The target is a peroxidase from Methylococcaceae.

Target sequence: MLYQPINPDLNSLSDTLEKYPRRRVLLFKVMEEIMRNLSPFNKQTRQLLFAYTSDLNQCRLSYDYHKAASLASGLDESVFAALKTDINSAKIDDKLKPILRFIKKLTLTPDQITQADVQQIFDAGWDEHAYFDSVCICAIMNCMNRFVTAIGIDANSPGINHTDKMLFTLGYAG

Starting minibinder: GYKELKKAIVSMPLEEALELAKDVLENSSKKSKETRELIKSIVDRLEKIVKDDDVSEDNQMWAQWVIFFLLIFF

Structure prediction before any mutation:
């Protein structure tokens, strides 16, 4: 269920976005570029990074979606519980832990990012391509989290499965 | 609902993205030209990927994002 619109002509998400069709197109193209480029992160890892960013922002719909995709790619479900409490205890490649710590800091306290945070990524064996890809992943997922949160998908139906709520709200649940 | 969506996203993301994009295109006759052109380009690309059996990790990742994007913005 979406927030009630201030403008009565904006009575659905689809109608709202038709007021800004070039914005929708450009958002897709930026995301397509980030998703289609060769990434040093495999599909399981990219979905994990999207899910983790979404959890940090408390965006349940995005978290549930990307978590499901990462688990289906073989990620151990215990990883998500560990990431909520102690990244270092998560049953994942230790090489990924500096990336996760960087994303956490960039998401929650971006004014506190320093060269040391970036250096931990390089010290783990990543190159500048992986560093910049993690920046892009974090940035675009934060953007998407803001859209999902701002339109009220997560806030208006607590206790209902967020993906089913989204499908119902958007008319695909039938 | 969620169970069907979870299964579709993870087991057959290219085919499910194509089916969703075709549904969105079919229901887009009253949408702006920019919207219809975007959806058509998505359908055309997915049809080519499926036809060519190009099931790379990057194409699967892109398809999963297409599903996510369409569910939020369409």
């Amino acid at each position: 269920m979406l927030y009630q619109p201030i403008n009565p002509d904006l009575n659905s998400l689809s109608d709202t976005l038709e007021k800004y069709p070039r914005r929708r197109v450009l958002l897709f193209k930026v995301m397509e570029e980030i998703m289609r480029n060769l990434s040093p992160f495999n599909k399981q890892t990219r979905q994990l990074l999207f899910a983790y960013t979404s959890d940090l922002n408390q965006c349940r719909l995005s978290y549930d979606y990307h978590k499901a995709a990462s688990l289906a790619s073989g990620l151990d479900e215990s990883v998500f519980a560990a990431l909520k409490t102690d990244i270092n205890s998560a049953k994942i490649d230790d090489k990924l832990k500096p990336i996760l710590r960087f994303i956490k800091k960039l998401t929650l306290t971006p004014d506190q990012i320093t060269q040391a945070d970036v250096q931990q990524i390089f010290d783990a064996g990543w190159d500048e391509h992986a560093y910049f890809d993690s920046v892009c992943i974090c940035a675009i997922m934060n953007c998407m989290n803001r859209f999902v949160t701002a339109i009220g998908i997560d806030a208006n139906s607590p206790g209902i499965n967020h993906t089913d709520k989204m499908l119902f709200t958007l008319g695909y649940a039938g | 609902g969620y169970k069907e969506l979870k299964k579709a996203i993870v087991s057959m993301p290219l085919e499910e993205a194509l089916e969703l994009a075709k549904d969105v295109l079919e229901n887009s006759s009253k949408k702006s030209k920019e919207t219809r052109e975007l959806i058509k380009s998505i359908v055309d690309r997915l049809e080519k990927i499926v036809k060519d059996d190009d099931v790379s990790e990057d194409n699967q990742m892109w398809a999963q994002w297409v599903i996510f994007f369409l569910l939020i913005f369409f």

Every structure and every change in binding described here is a computed prediction, with nothing measured.

The first candidate is W65I/F69I, and predicted affinity falls relative to the starting design, which serves as the baseline. Both positions are on binder helix 4. Trp65 lies against the target's Met31, Met35, Phe50, His66, Met141 and Met144, whereas isoleucine reaches only Met31, Met35 and Phe50. Ile69 keeps target Phe28 but gives up Arg24, Leu27 and Met31, and the binder shifts. The smaller side chains probably fill this hydrophobic surface less well, though their effects can't be separated.

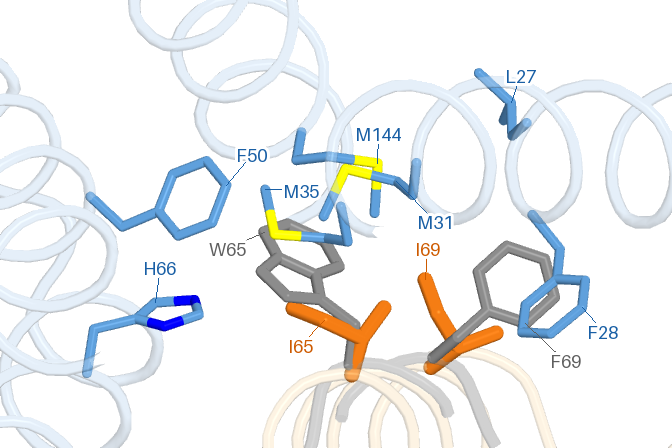
W65I/F69I, with old side chains in gray, new ones in orange and target residues, including Phe28, Met31 and Phe50, in blue. Throughout, dashed lines are the polar contacts of just the one model drawn; the text goes by what most predictions agree on, which may be fewer bonds.

With E34D/F69D, predicted affinity is essentially unchanged. On helix 3, Asp34 lets go of target Pro21, while Asp69 only grazes target Phe28 and Met144. The binder shifts, and its Phe73 loses several contacts too. Putting a charge in place of a well-packed ring would normally be costly, and the contacts don't explain why it is tolerated. The baseline stays.

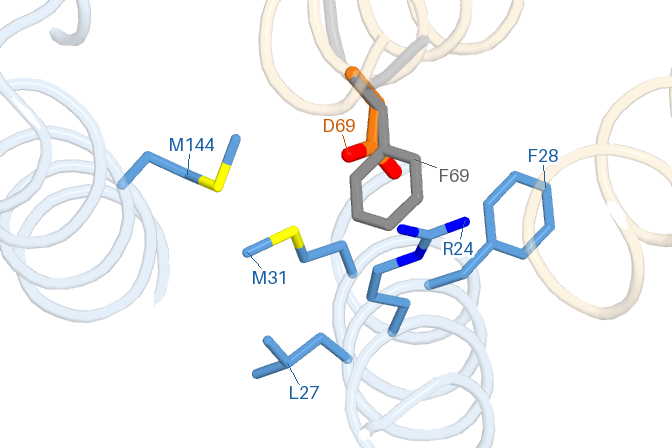
F69D beside target Arg24, Leu27, Phe28, Met31 and Met144.

L38Y/Q64V is far inferior by the score. Tyr38 on helix 3 keeps leucine's contacts with target Val25 and Phe28, adding Lys29 and a hydrogen bond to Glu32. Val64 on helix 4 rests against target Tyr65 but cannot make glutamine's hydrogen bond to Gln47. Binder Trp62 also comes off target Phe28. Either loss might outweigh the gains.

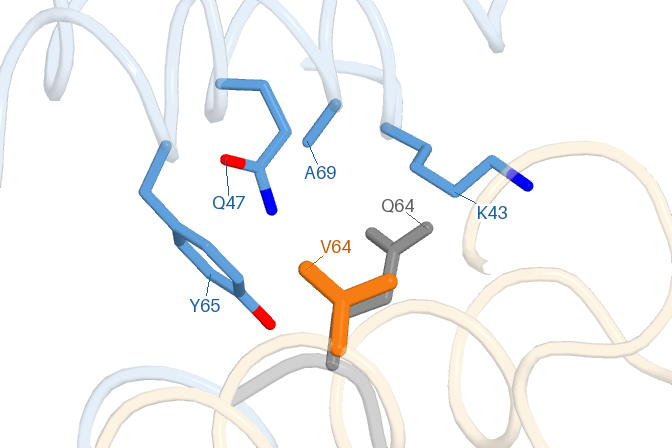
Q64V with target Lys43, Gln47, Tyr65 and Ala69.

K31Y/E57S is predicted to be harmless, but brings no clear gain and isn't kept. In a binder loop, Tyr31 reproduces lysine's hydrogen bond to target Ser14 and its packing against Glu18. Binder position 57 only skims target Lys43 as either glutamate or serine, so little changes at the interface.

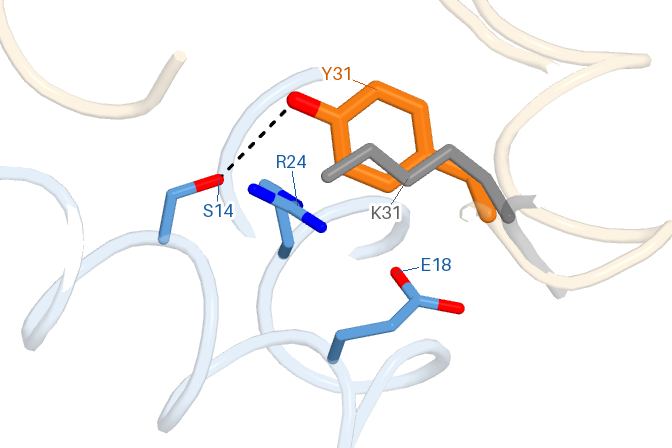
K31Y near target Ser14, Glu18 and Arg24.

Next comes L20M/I42N, for which predicted affinity falls. Met20 gives helix 2 a contact with target Met166 that leucine lacked. Asn42 on helix 3 still meets target Phe28, but the binder shifts and its Trp62 loses that ring. A polar amide is plausibly a poorer partner for phenylalanine than isoleucine is, although Met20 could share the blame.

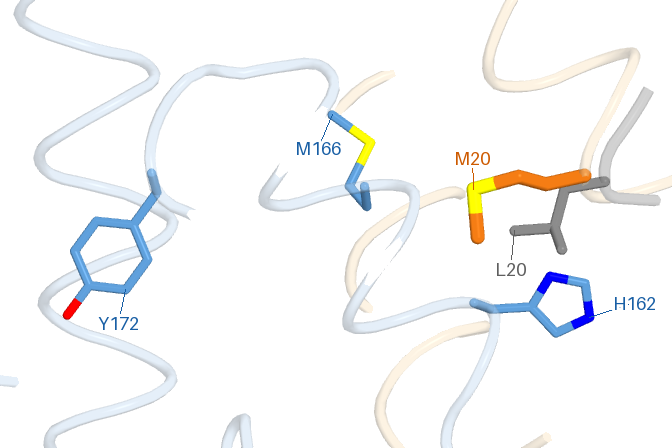
L20M alongside target His162, Met166 and Tyr172.

L38P/F69V is predicted to be very harmful. Pro38 still touches target Val25 and Phe28, but proline lacks the backbone NH that a helix uses for hydrogen bonding and may distort helix 3. Val69 holds target Phe28 and Met31 while losing Arg24 and Leu27, and the pose shifts. Since aspartate was tolerated at 69, proline is the likelier culprit.

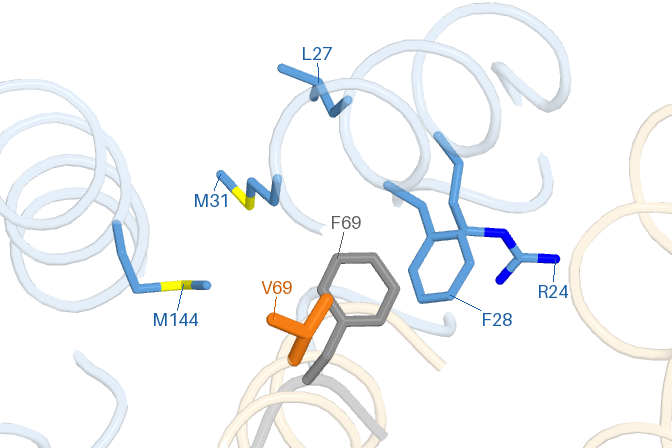
F69V among target Arg24, Leu27, Phe28, Met31 and Met144.

With K6I/I72V, predicted affinity rises, and this candidate becomes the baseline. On helix 1, Lys6 hardly reached target Ala68, whereas Ile6 settles against Asp64 and Tyr65. On helix 4, Val72 trades target Met144 and Val148 for Leu61. As the binder shifts, its Tyr2 gains packing against target Leu61 and a hydrogen bond to Asp64, while its Met61 and Trp62 shed some contacts. Closer engagement of helix 1 is a reasonable explanation, but the credit belongs to the pair.

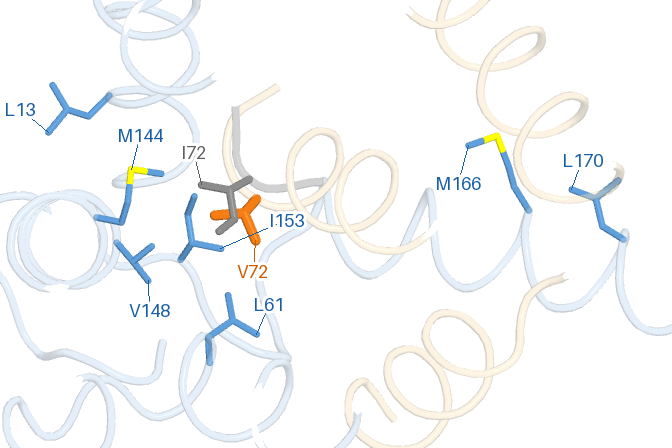
I72V with target residues including Leu61, Met144 and Val148.

Built on that baseline, F68I/L71S is far inferior by the score. Phe68 on helix 4 lies against target Leu61 and Tyr65; isoleucine keeps Tyr65 and exchanges Leu61 for Met166. Binder Leu71 has no stable partner in this baseline, and serine merely brushes target His162. The binder adopts a different pose, suggesting that the ring at 68 may help seat it.

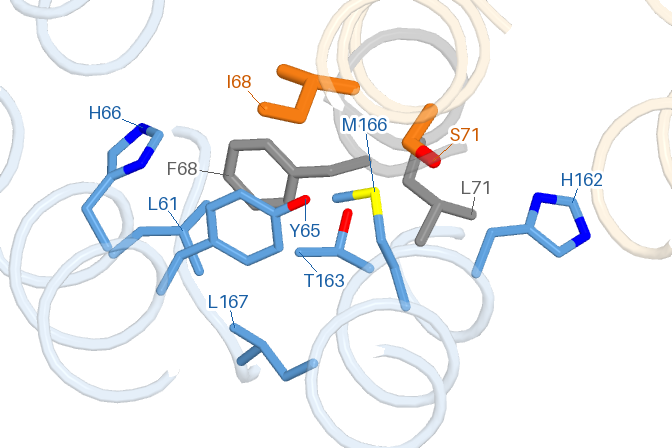
F68I/L71S near target Leu61, Tyr65, His162 and Met166.

D23E/Q64D is predicted to be harmful. Position 23 on helix 2 has no lasting target contact with either side chain. Gln64, now only grazing target Tyr65, becomes an aspartate with a salt bridge to target Lys43 and a backbone hydrogen bond to Tyr65. These apparent gains don't account for the result, so a new salt bridge is no guarantee of improvement.

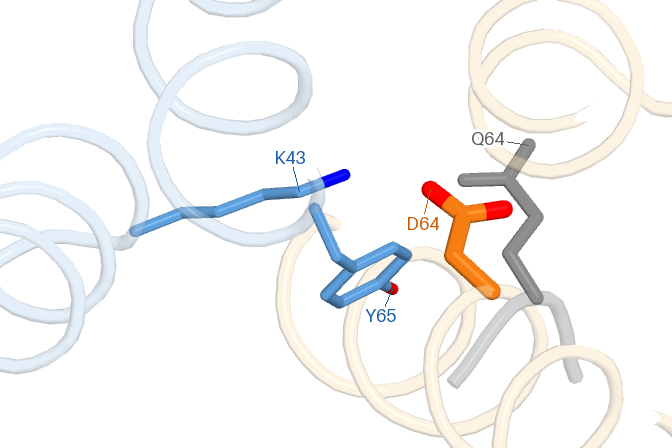
Q64D with target Lys43 and Tyr65.

For W65R/F69L, predicted affinity falls steeply. In the baseline, binder Trp65 contacts target Phe28, Met31, Glu32, Met35 and Tyr65, and binder Phe69 contacts Phe28 and Met144. The candidate can't be placed reliably, so its contacts are unknown. Pushing a charged arginine into tryptophan's largely nonpolar site is a plausible cause, though Leu69 may contribute.

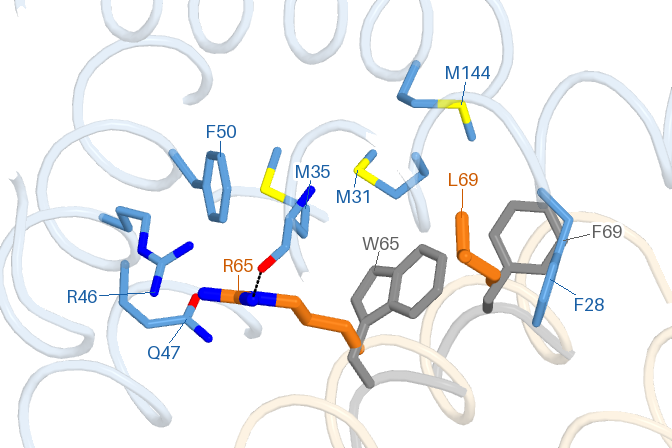
W65R/F69L with target residues including Phe28, Met31, Met35 and Met144.

W62D/F68M is predicted to be strongly harmful. Trp62 on helix 4 hydrogen bonds to target Glu32 and lies against Arg36. Aspartate forms salt bridges with target Arg36 and Lys43 instead, but binder Asp58 loses its bridge to Lys43 and binder Asn59 its hydrogen bond to Arg36. Met68 keeps target Leu61 and Tyr65. The new charge may simply compete with its neighbours, while the interface gives up two broad aromatic surfaces.

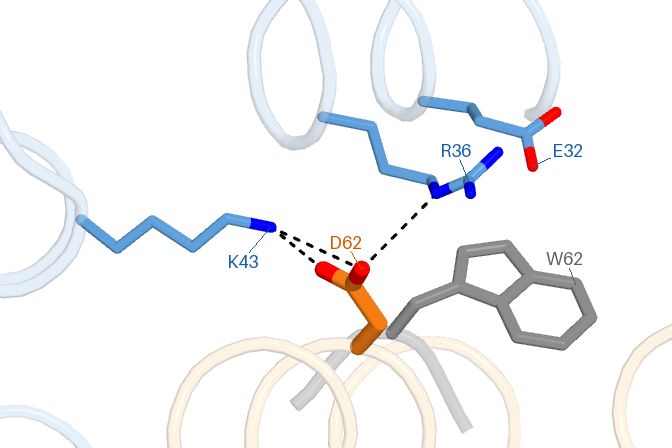
W62D facing target Glu32, Arg36 and Lys43.

The F68I/F69M candidate is far inferior to the baseline by the score. Ile68 retains target Tyr65 but loses Leu61, while Met69 keeps target Phe28 and Met144 and adds Leu27. The binder docks differently, as it did with F68I/L71S. That points toward the shared F68I substitution, perhaps because a short, branched side chain can't replace a flat ring, although it is not tested alone.

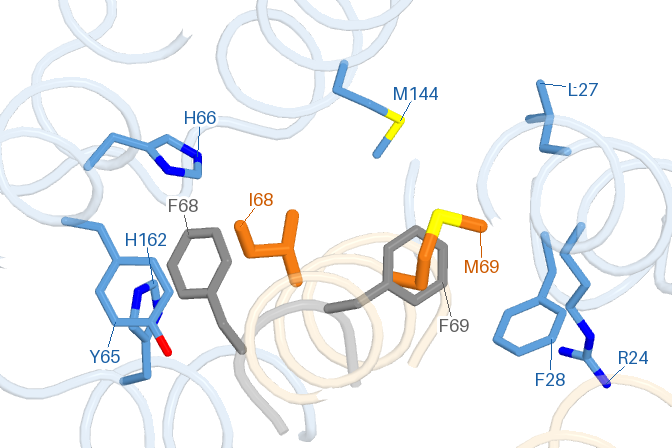
F68I/F69M among target Leu27, Phe28, Tyr65 and Met144.

L5V/L38F is superior by the score and is carried forward as the baseline. On helix 1, Val5 keeps target Leu167 and adds Thr163 and Asp164. Phe38 has leucine's partners, target Val25 and Phe28, but its ring may cover them more fully, without the hydroxyl that tyrosine brought earlier. Binder Thr35 also regains a hydrogen bond to target Arg24. Either substitution, or both, could be responsible.

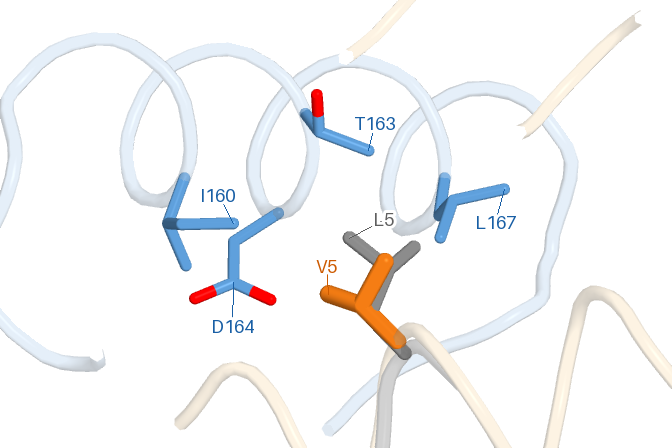
L5V beside target Ile160, Thr163, Asp164 and Leu167.

When Y2R/L20F is added, predicted affinity falls. Binder Tyr2 lies against target Leu61, Asp64, Ala155 and Ile160. Arginine makes salt bridges to target Asp64 and Asp154 but leaves Ala155 and Ile160, and binder Val5 loses Thr163 and Asp164. Phe20 adds target Leu167 to the existing Met166 and Leu170 contacts. Salt bridges carry a desolvation cost, and these may not repay the lost packing.

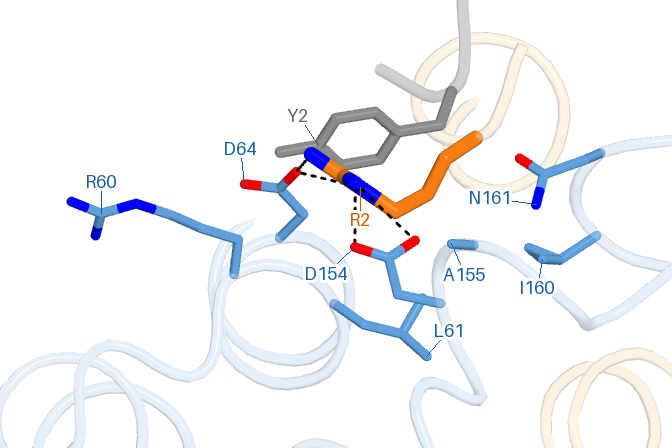
Y2R with target residues including Leu61, Asp64, Asp154 and Ile160.

V5L/F74G leaves predicted affinity about level, and the baseline stands. Restoring Leu5 narrows that position's contacts to target Leu167. At the binder's C terminus, glycine only brushes target Arg24, against which Phe74 packed. The terminal ring therefore looks dispensable, and the result hints that Phe38 mattered more than Val5 in the earlier gain, unless the two substitutions here offset each other.

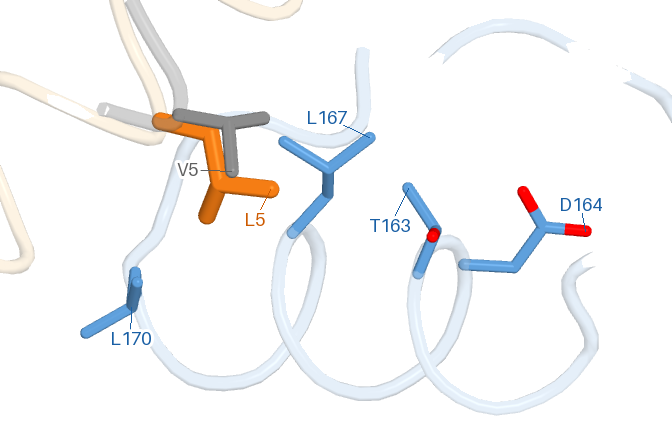
V5L near target Thr163, Asp164, Leu167 and Leu170.

P13V/E16W is inferior by the score. Glu16 on helix 2 packs against and hydrogen bonds to target Tyr172, which Pro13 in the preceding binder loop just touches. Neither replacement holds a target contact, and the binder sits differently. Losing the hydrogen bond or the proline's restraint on the loop could be the reason.

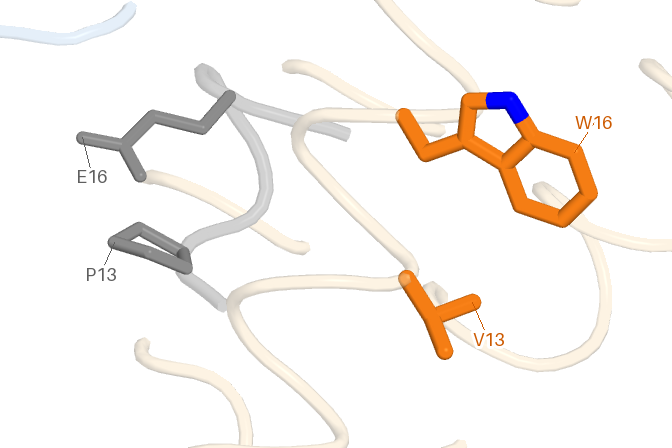
P13V/E16W, with the old binder laid onto the new pose and no target residue close enough to draw.

With V10L/T35Y, predicted affinity falls sharply. Val10 on helix 1 fits against target Tyr65, Ala68 and Ala69, and Thr35 on helix 3 hydrogen bonds to target Glu18 and Arg24. Both larger replacements end up without stable partners in a different pose, which suggests that at least one site has little room to spare.

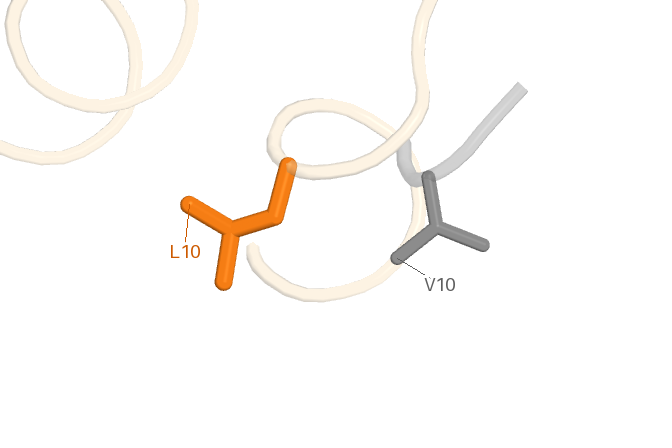
V10L, with the old binder superimposed on the new pose and no target residue near enough to show.

The best design overall carries L5V/K6I/L38F/I72V. It is far superior to the start by the score, and its interface is predicted with confidence.

Final sequence: GYKEVIKAIVSMPLEEALELAKDVLENSSKKSKETREFIKSIVDRLEKIVKDDDVSEDNQMWAQWVIFFLLVFF

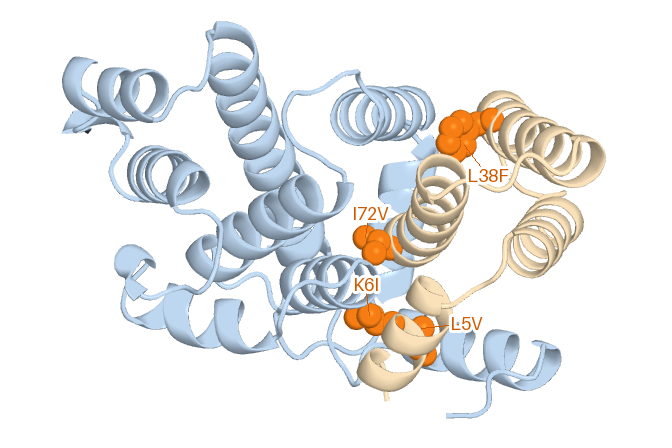
The whole final complex, with the target in pale blue, the binder in pale orange and the side chains of L5V/K6I/L38F/I72V as orange spheres.

For this target, the predictions favor an aromatic face on binder helix 4: Trp62 against target Glu32 and Arg36, Trp65 against Met31, Met35 and Tyr65, and Phe68 against Leu61 and Tyr65. Binder Phe69 is less clear, since one candidate tolerates aspartate there. On helix 3 they favor nonpolar Phe38 and Ile42 over target Phe28, plus a small hydrogen-bonding Thr35 beside target Glu18 and Arg24. Helix 1 extends the interface, with Tyr2 and the compact hydrophobic Ile6 and Val10 around target Leu61, Asp64 and Tyr65, while binder Glu16 supplies a polar partner for target Tyr172. Binder positions 31, 34, 57 and 74 appear more forgiving.

Because the substitutions come in pairs, these preferences are inferences. With that caveat, the predictions argue against shrinking or charging the aromatics at binder positions 62, 65 and 68, putting proline in helix 3, enlarging positions 10 and 35 together, and trading established packing for extra salt bridges.